Side-chain changes in an antibody Fv designed against argininosuccinate lyase

The target is argininosuccinate lyase from Jonesia, possibly a single domain of it. The site combines a helix and its flanking loops with nearby strands.

Target sequence: MASTRMTHTRHHAPRKVSVWGGRFRDADAFMTYLDITSREGKPMSSDFLTDVRLGDYNLDAAEAVHGDINAGLIRLSHARSFANAVRAQLPENGKINALYAIYDLDASDVRVVEQSRMQLLGVFDYEVG

Starting Fv: VH: QVQLVESGGGVVQPGRSLRLSCAASGFTFKDYWMHWVRQTPDRGLEWVAIIGLSNSVKFYADSVKGRFTISRDNYKNTLYLQMNSLRAEDTAVYFCARQKRDEDSGSALDYWGQGTLVTVSS VL: DIQMTQSPSTLSASVGDRVTITCRASQSVSDRLAWYQQKPGKAPKLLIYKASTLQTGVPSRFSGSGSGTEFTLTISGLQPDDFVTYYCLQGDNPRTFGQGTKVEIK

Predicted structure:
Amino acid sequence: MASTRMTHTRHHAPRKVSVWGGRFRDADAFMTYLDITSREGKPMSSDFLTDVRLGDYNLDAAEAVHGDINAGLIRLSHARSFANAVRAQLPENGKINALYAIYDLDASDVRVVEQSRMQLLGVFDYEVG
Amino acid sequence: QVQLVESGGGVVQPGRSLRLSCAASGFTFKDYWMHWVRQTPDRGLEWVAIIGLSNSVKFYADSVKGRFTISRDNYKNTLYLQMNSLRAEDTAVYFCARQKRDEDSGSALDYWGQGTLVTVSS
Amino acid sequence: DIQMTQSPSTLSASVGDRVTITCRASQSVSDRLAWYQQKPGKAPKLLIYKASTLQTGVPSRFSGSGSGTEFTLTISGLQPDDFVTYYCLQGDNPRTFGQGTKVEIK
């Protein structure tokens, strides 16, 4: 069944992309952090959603990068229009090796817990193409 | 006994689409990360994509990004690869593979299907 | 992307020989390295994972060593069924394979 049924209208913002950055030992650790699963009878969630109090979002509008961030940025969908803006927000070399981008979402007012593994780098305008 | 069975391969023209399926049995499919890997005689094995426990996390090889979509249906115990805008260089045998589950597995692929042939030719 | 360079591409040996196959990574992959055997017309079979751990059911004549950027698969006492192709795979994303080593009977 499609997971795109609309439960994510709170932060919906056409042509905005919200991008988080973090650091993970390897790609499997990052995938574990992002995986949405059910635990102890609680609603489906992830460690990402525990840290980033976003609520539901459109999983089909999300992309993840792990490893070489500069190379990974170029490979994001629609990256031509916003990659340089993201690059300007990257911290010092080696501190971030993971990105999570969610399209059509403005997370600028979303609260992030103090000990979050990922922090919002920014919300950027993007162009389809 | 763990089994992975691919299907949906065939001969198609460049620019067309195919959808591959991988039927899983003999293990708890929803608890395993799953992969697609392809092989040609001249280029050997090439990793294609990985999917997490749900459709929430996916990574792709650069050669297929934007054209291929990995997905899974945990109710049907089935992994999918939607292949769009096919090119001659996508001609290969496509395998599905299961990632070994424990944290200390080194991300190894412990069980593979037998493969399904995709031929992209005029 | 991490490039895996596997050598040799082809290796000639006799039954009973000890052979060594090497994979080099263009940057460290720690111990996230696996070795596979592939018989003609069949899917790859996992032999070694985490650089040196033998997969259940694999004969003890297969062994792996290395970490970081250099890894070896050793086959001690080659058997007739071992004259097939071997691949390494590094476990970071994107996963990348070595180009393979075909072990041929001399």
């Amino acid at each position: 069944m499609a997971s795109t049924r609309m439960t994510h209208t709170r932060h919906h913002a056409p042509r905005k992309v919200s991008v988080w950055g973090g650091r993970f030992r390897d790609a499997d650790a990052f995938m574990t952090y992002l995986d949405i699963t059910s635990r102890e009878g609680k609603p489906m969630s992830s460690d990402f959603l525990t840290d980033v109090r976003l609520g539901d979002y459109n999983l089909d509008a999300a992309e993840a990068v792990h490893g070489d961030i500069n190379a990974g940025l170029i490979r994001l969908s629609h990256a031509r229009s916003f990659a340089n803006a993201v690059r300007a927000q990257l911290p010092e070399n080696g501190k971030i090796n993971a990105l999570y981008a969610i399209y059509d979402l403005d997370a600028s007012d979303v609260r992030v817990v103090e000990q979050s593994r990922m922090q919002l780098l920014g919300v950027f305008d993007y162009e389809v193409g | 006994q763990v089994q992975l069975v691919e299907s949906g391969g065939g001969v198609v023209q460049p620019g067309r689409s195919l959808r591959l399926s991988c039927a899983a049995s003999g293990f708890t499919f929803k608890d395993y990360w799953m992969h697609w890997v392809r092989q040609t005689p001249d280029r050997g094995l090439e990793w294609v994509a990985i999917i997490g426990l749900s459709n929430s996390v996916k990574f792709y090889a650069d050669s297929v990004k934007g054209r291929f979509t990995i997905s899974r249906d945990n109710y049907k115990n089935t992994l999918y690869l939607q292949m769009n805008s096919l090119r001659a260089e996508d001609t290969a045998v496509y395998f599905c593979a299961r990632q070994k589950r424990d944290e200390d597995s080194g991300s190894a692929l412990d069980y593979w299907g037998q493969g399904t042939l995709v031929t992209v030719s005029s | 992307d991490i490039q895996m360079t596997q050598s040799p591409s082809t290796l000639s040996a006799s039954v009973g020989d000890r052979v060594t196959i090497t994979c080099r990574a263009s940057q460290s992959v720690s111990d996230r390295l696996a070795w596979y055997q592939q018989k003609p017309g069949k899917a790859p079979k996992l032999l070694i994972y985490k650089a040196s751990t033998l997969q259940t059911g694999v004969p003890s004549r297969f062994s792996g060593s290395g970490s970081g950027t250099e890894f070896t698969l050793t086959i001690s006492g080659l058997q007739p069924d071992d004259f097939v192709t071997y691949y390494c795979l590094q476990g970071d994303n994107p996963r990348t394979f070595g180009q393979g080593t075909k072990v041929e009977i001399k």

Structures and outcomes are computed, not measured, with each effect obtained by comparing how a structure predictor scores the interfaces. HC and LC mark the binder's heavy and light chains, each numbered sequentially, and unprefixed residues belong to the target.

The helical part of the site presents A27, D28, M31, T32 and L34, followed by loop residues D35, I36 and T37, with L59, A64 and R75 among the other contacts. Each candidate is built on and compared with the working design, the best so far.

(1) HC S56M + LC R95A makes predicted binding much weaker. In the starting design, HC S56 in CDR-H2 hydrogen-bonds to the I36 backbone, and LC R95 in CDR-L3 forms a salt bridge with D28. Neither new side chain can do the same, and no reliable pose emerges. Either loss could be responsible.

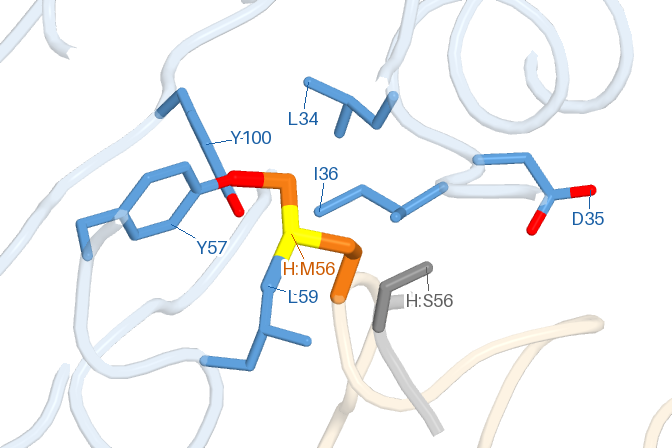
HC S56M near target L34, D35, I36 and L59, with the old side chain gray, the new one orange and target residues blue. Here and below, any dashes link polar atoms that lie close in one sampled model; the text counts only contacts that most of the models share.

(2) With HC I50R + LC N93Y, predicted affinity is essentially unchanged, so the starting design stays. In CDR-H2, HC R50 retains the isoleucine's contact with M31 and pairs with D28, while LC R95 loses its own bridge there. One cation may simply replace another. LC Y93 in CDR-L3 rests against A27, as asparagine did.

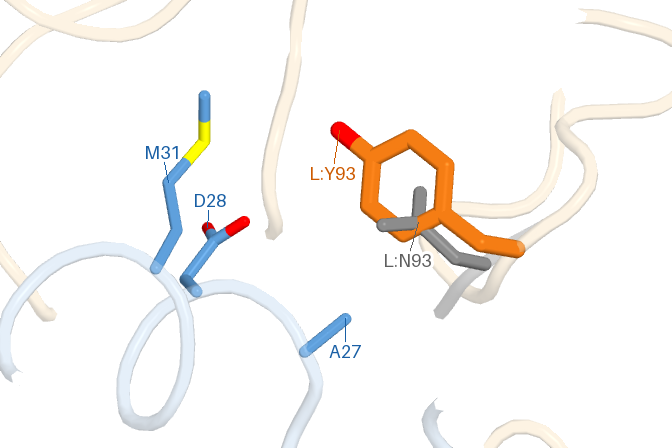
LC N93Y beside target A27, D28 and M31.

(3) LC R95G is far inferior by the score. Glycine removes the side chain that pairs with D28, and the model cannot place the Fv with confidence. This isolated change suggests that the charge pair helps anchor the complex, although added loop flexibility could also contribute.

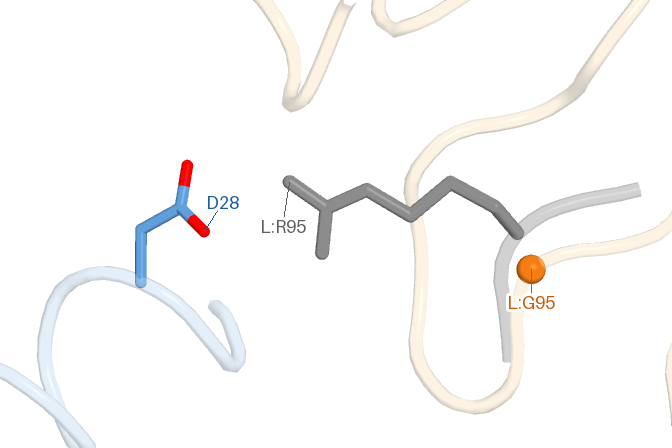
LC R95G with target D28.

(4) HC G52L + LC N93V raises predicted affinity and becomes the working design. In CDR-H2, leucine lies against M31 and D35, which glycine only grazed, whereas LC V93 makes less contact with A27 than asparagine did. The pose shifts, and HC I50 and HC V57 lose contact with M31. Filling the space at HC 52 plausibly helps, but the changes are not separated.

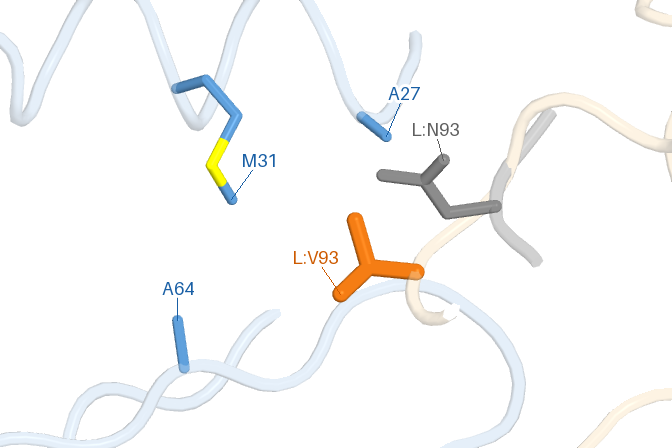
LC N93V near target A27, M31 and A64.

(5) Predicted binding is weaker with HC L53Q + HC S54K + LC G91A. In CDR-H2, position 53 loses its backbone hydrogen bond to D35 and its contact with T37. Lysine trades the serine's bond to the I36 backbone for one to the S38 backbone. LC 91 stays marginal, so a poorer fit along the target loop is the likelier cause.

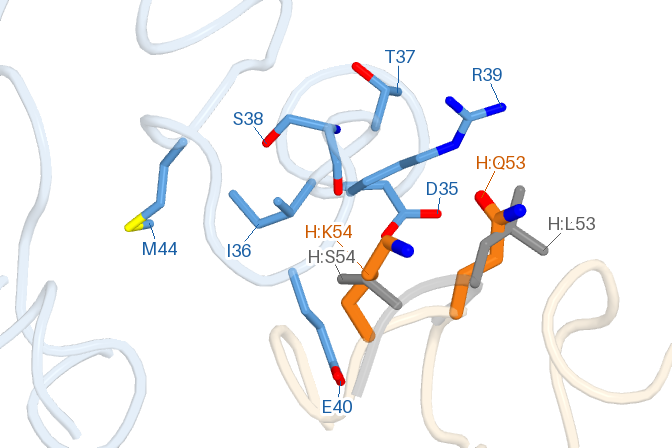
HC L53Q and HC S54K along target D35, I36, T37 and S38.

(6) HC L52P is superior by the score and is carried forward. Proline contacts M31 and D35 as leucine did, but the pose moves. HC S54 gains backbone and side-chain hydrogen bonds to D35, and HC I50 returns to M31, while HC W33 gives up its bond to D35. The rigid ring may hold CDR-H2 in a shape that suits the target loop.

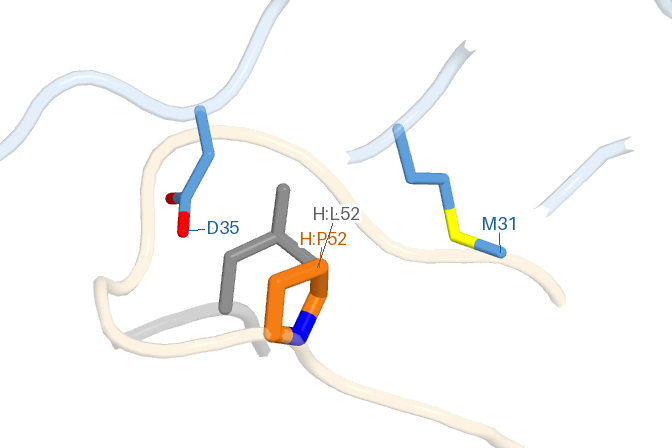
HC L52P beside target M31 and D35.

(7) For HC S54R + HC S56Q + LC R95Q, predicted affinity falls sharply, and no dependable pose is found. Both serines had hydrogen-bonded to D35 and the I36 backbone, at a range probably too short for longer side chains. Neutral glutamine also cannot replace the LC R95 salt bridge with D28.

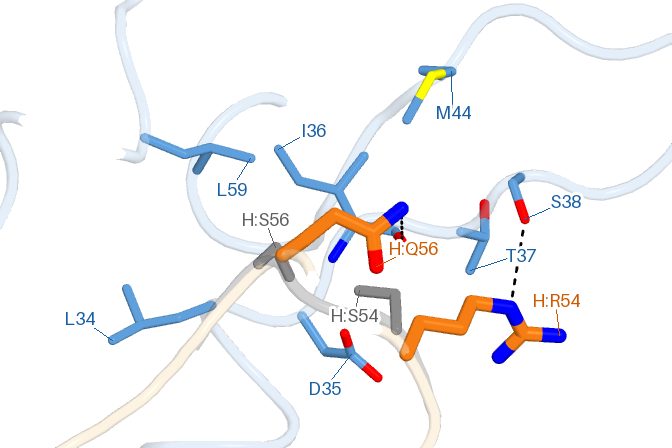
HC S54R and HC S56Q near target D35, I36 and T37.

(8) HC P52G + LC R95K weakens predicted binding. Glycine scarcely reaches M31 and D35, and HC S54 loses both bonds to D35. Lysine keeps the positive charge but makes no stable target contact, suggesting that arginine's reach matters at LC 95. Either change could account for the decline.

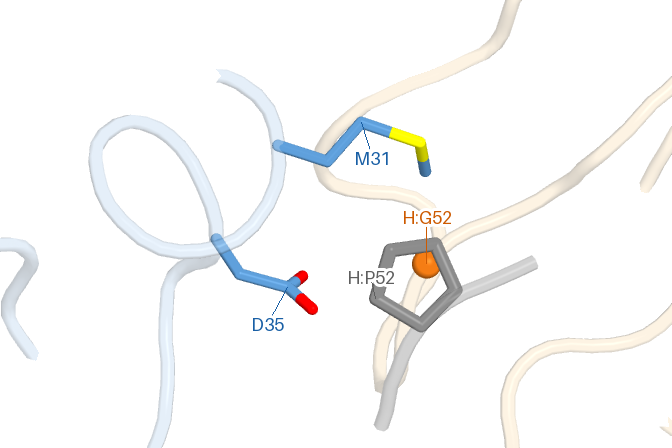
HC P52G beside target M31 and D35.

(9) HC P52Y + HC S56M scores far below the working design and yields no trustworthy pose. Tyrosine may crowd the space proline occupied against M31 and D35, while methionine lacks the hydroxyl that bonded to D35 and I36.

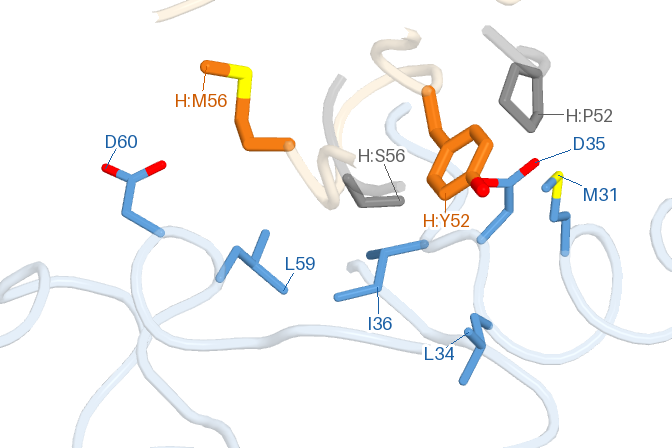
HC P52Y and HC S56M near target M31, D35, I36 and L59.

(10) HC I50L + HC S56G causes a large fall in predicted affinity. Leucine preserves the M31 contact, but glycine loses the hydrogen bonds to D35 and I36 and only brushes L59. The contacts point to the missing serine, although an effect of leucine's different branching is not excluded.

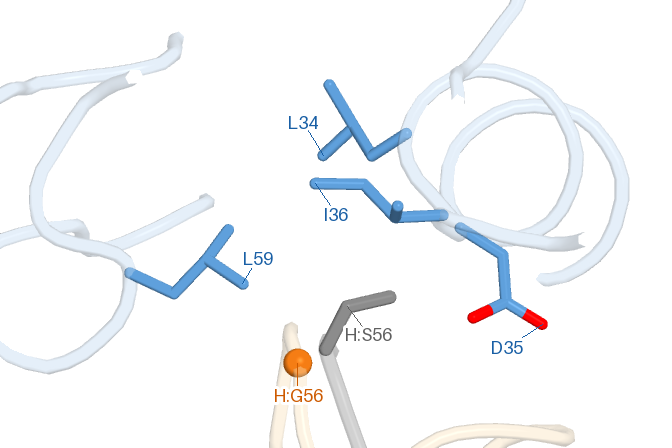
HC S56G near target L34, D35, I36 and L59.

(11) HC F59H + HC Q99Y + LC R32K scores about level, and the working design is retained. Each replacement keeps its predecessor's role. Histidine in CDR-H2 lies against M31 and A64, tyrosine in CDR-H3 hydrogen-bonds to D28, and lysine in CDR-L1 pairs with D26. Elsewhere, HC R101 gains a bond to T32 and HC S107 loses one to D28.

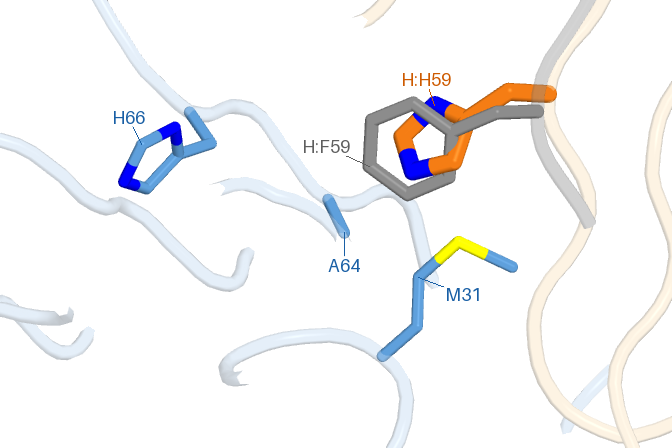
HC F59H beside target M31, A64 and H66.

(12) Predicted binding is much weaker with HC L53V + HC S54N. The shorter valine keeps the backbone bond to D35 but no longer reaches T37. Asparagine still bonds to the I36 backbone but loses both of the serine's bonds to D35. Polarity alone appears insufficient to preserve this close fit.

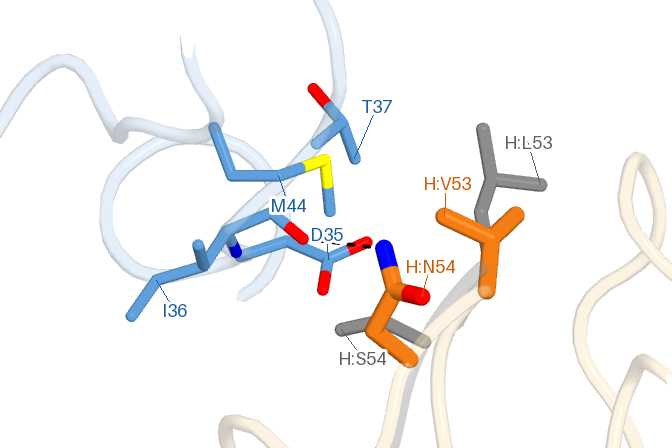
HC L53V and HC S54N along target D35, I36 and T37.

(13) HC P52S lowers predicted affinity. Serine adds a hydrogen bond to D35 but gives up the contact with M31. Proline's nonpolar surface and backbone restraint seem to be worth more here than another polar bond.

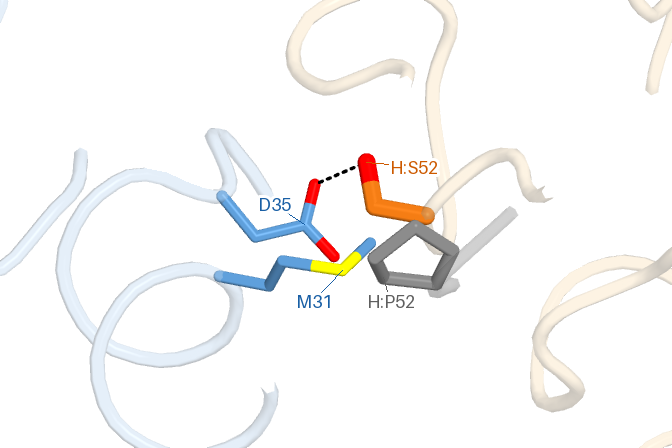
HC P52S beside target M31 and D35.

(14) HC W33I + HC L53Y + HC S56D is markedly inferior by the score, with no convincing pose. Isoleucine removes the broad CDR-H1 ring that covered D28, M31 and T32, tyrosine adds bulk by T37, and aspartate would bring a negative charge near D35. The individual costs are unresolved.

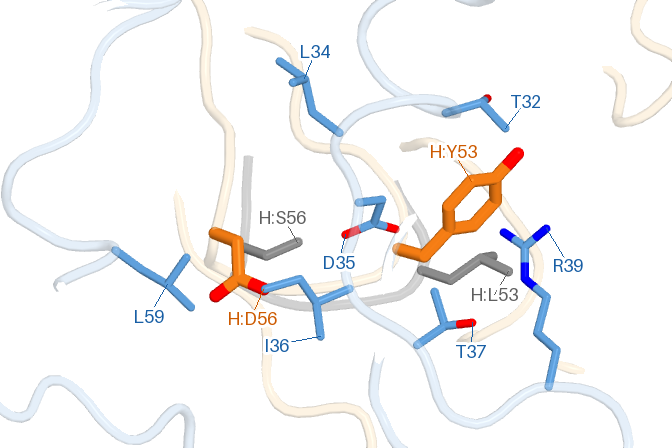
HC L53Y and HC S56D near target D35, I36 and T37.

(15) With HC S54G + HC S56G + HC F59L, predicted affinity falls. Leucine maintains contact with M31 and A64, but the glycines lose the hydroxyl bonds to D35 and I36, leaving only a backbone bond from HC 54 to D35. The contacts do not explain why the penalty is milder than in candidate 10, which removed just one serine.

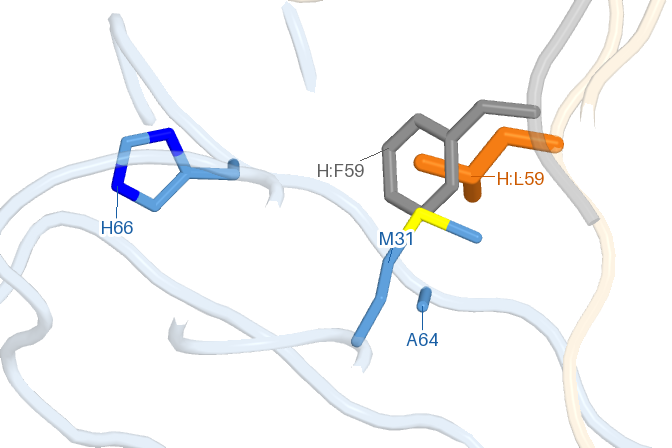
HC F59L beside target M31, A64 and H66.

(16) HC L53Q + HC K100P + HC S107K strengthens predicted binding and is adopted as the working design. In CDR-H3, HC K107 replaces a hydrogen bond to D28 with a salt bridge and closer packing, a plausible source of the gain. HC 100 has no lasting target contact before or after, though proline may stiffen the loop. HC Q53 keeps leucine's contacts with D35 and T37, unlike in candidate 5. HC S56 switches its hydrogen bonds from D35 and I36 to the L34 backbone and Y100. No change is tested alone.

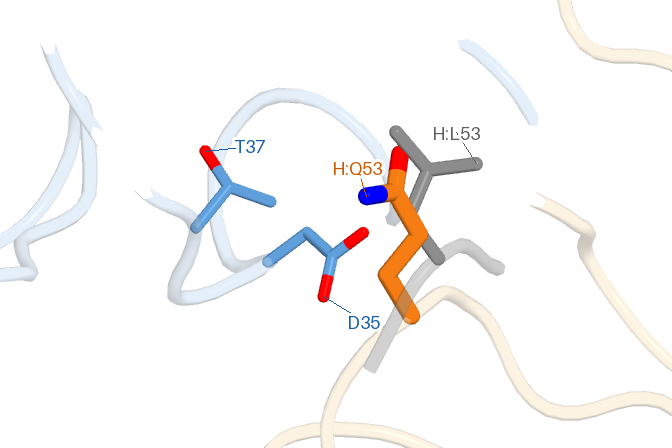
HC L53Q beside target D35 and T37.

(17) Predicted affinity falls steeply with HC V57Y. The CDR-H2 tyrosine keeps valine's contacts with M31 and L34 and adds A64, but HC S56 loses its bonds to L34 and Y100, and HC S54 no longer lies against I36. The larger ring probably displaces its neighbors.

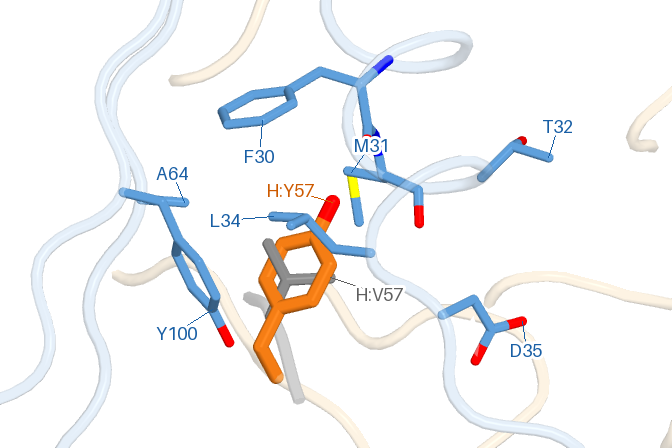
HC V57Y among target M31, L34, A64 and Y100.

Candidate 16 is the best design overall, with a confidently modelled interface and much stronger predicted binding than the start. It carries HC G52P + HC L53Q + HC K100P + HC S107K + LC N93V.

Final Fv: VH: QVQLVESGGGVVQPGRSLRLSCAASGFTFKDYWMHWVRQTPDRGLEWVAIIPQSNSVKFYADSVKGRFTISRDNYKNTLYLQMNSLRAEDTAVYFCARQPRDEDSGKALDYWGQGTLVTVSS VL: DIQMTQSPSTLSASVGDRVTITCRASQSVSDRLAWYQQKPGKAPKLLIYKASTLQTGVPSRFSGSGSGTEFTLTISGLQPDDFVTYYCLQGDVPRTFGQGTKVEIK

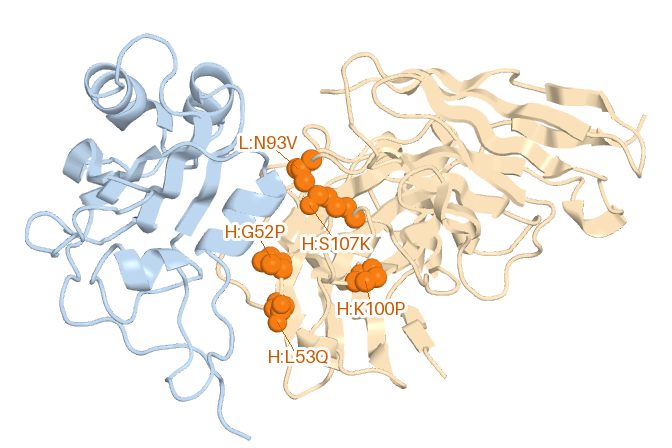
The final complex, with the target pale blue, the binder pale orange and side chains that differ from the start as orange spheres.

The predictions favor positive charge at D28, supplied by arginine at LC 95 and probably reinforced by lysine at HC 107. Around M31 they favor a largely nonpolar cover from HC W33, HC I50, HC P52, HC V57 and HC F59. Proline does best among the residues tried at HC 52, valine outperforms tyrosine at HC 57, and HC 59 appears to tolerate histidine.

Along L34 to T37, the predictions favor small hydroxyl side chains at HC 54 and HC 56, together with leucine or glutamine at HC 53 to reach T37. Every candidate replacing either serine scores lower, although always alongside other changes. The predictions argue against stripping the charge from LC 95, crowding CDR-H2 with bulky residues, or gaining a contact at the expense of that loop's hydrogen bonds.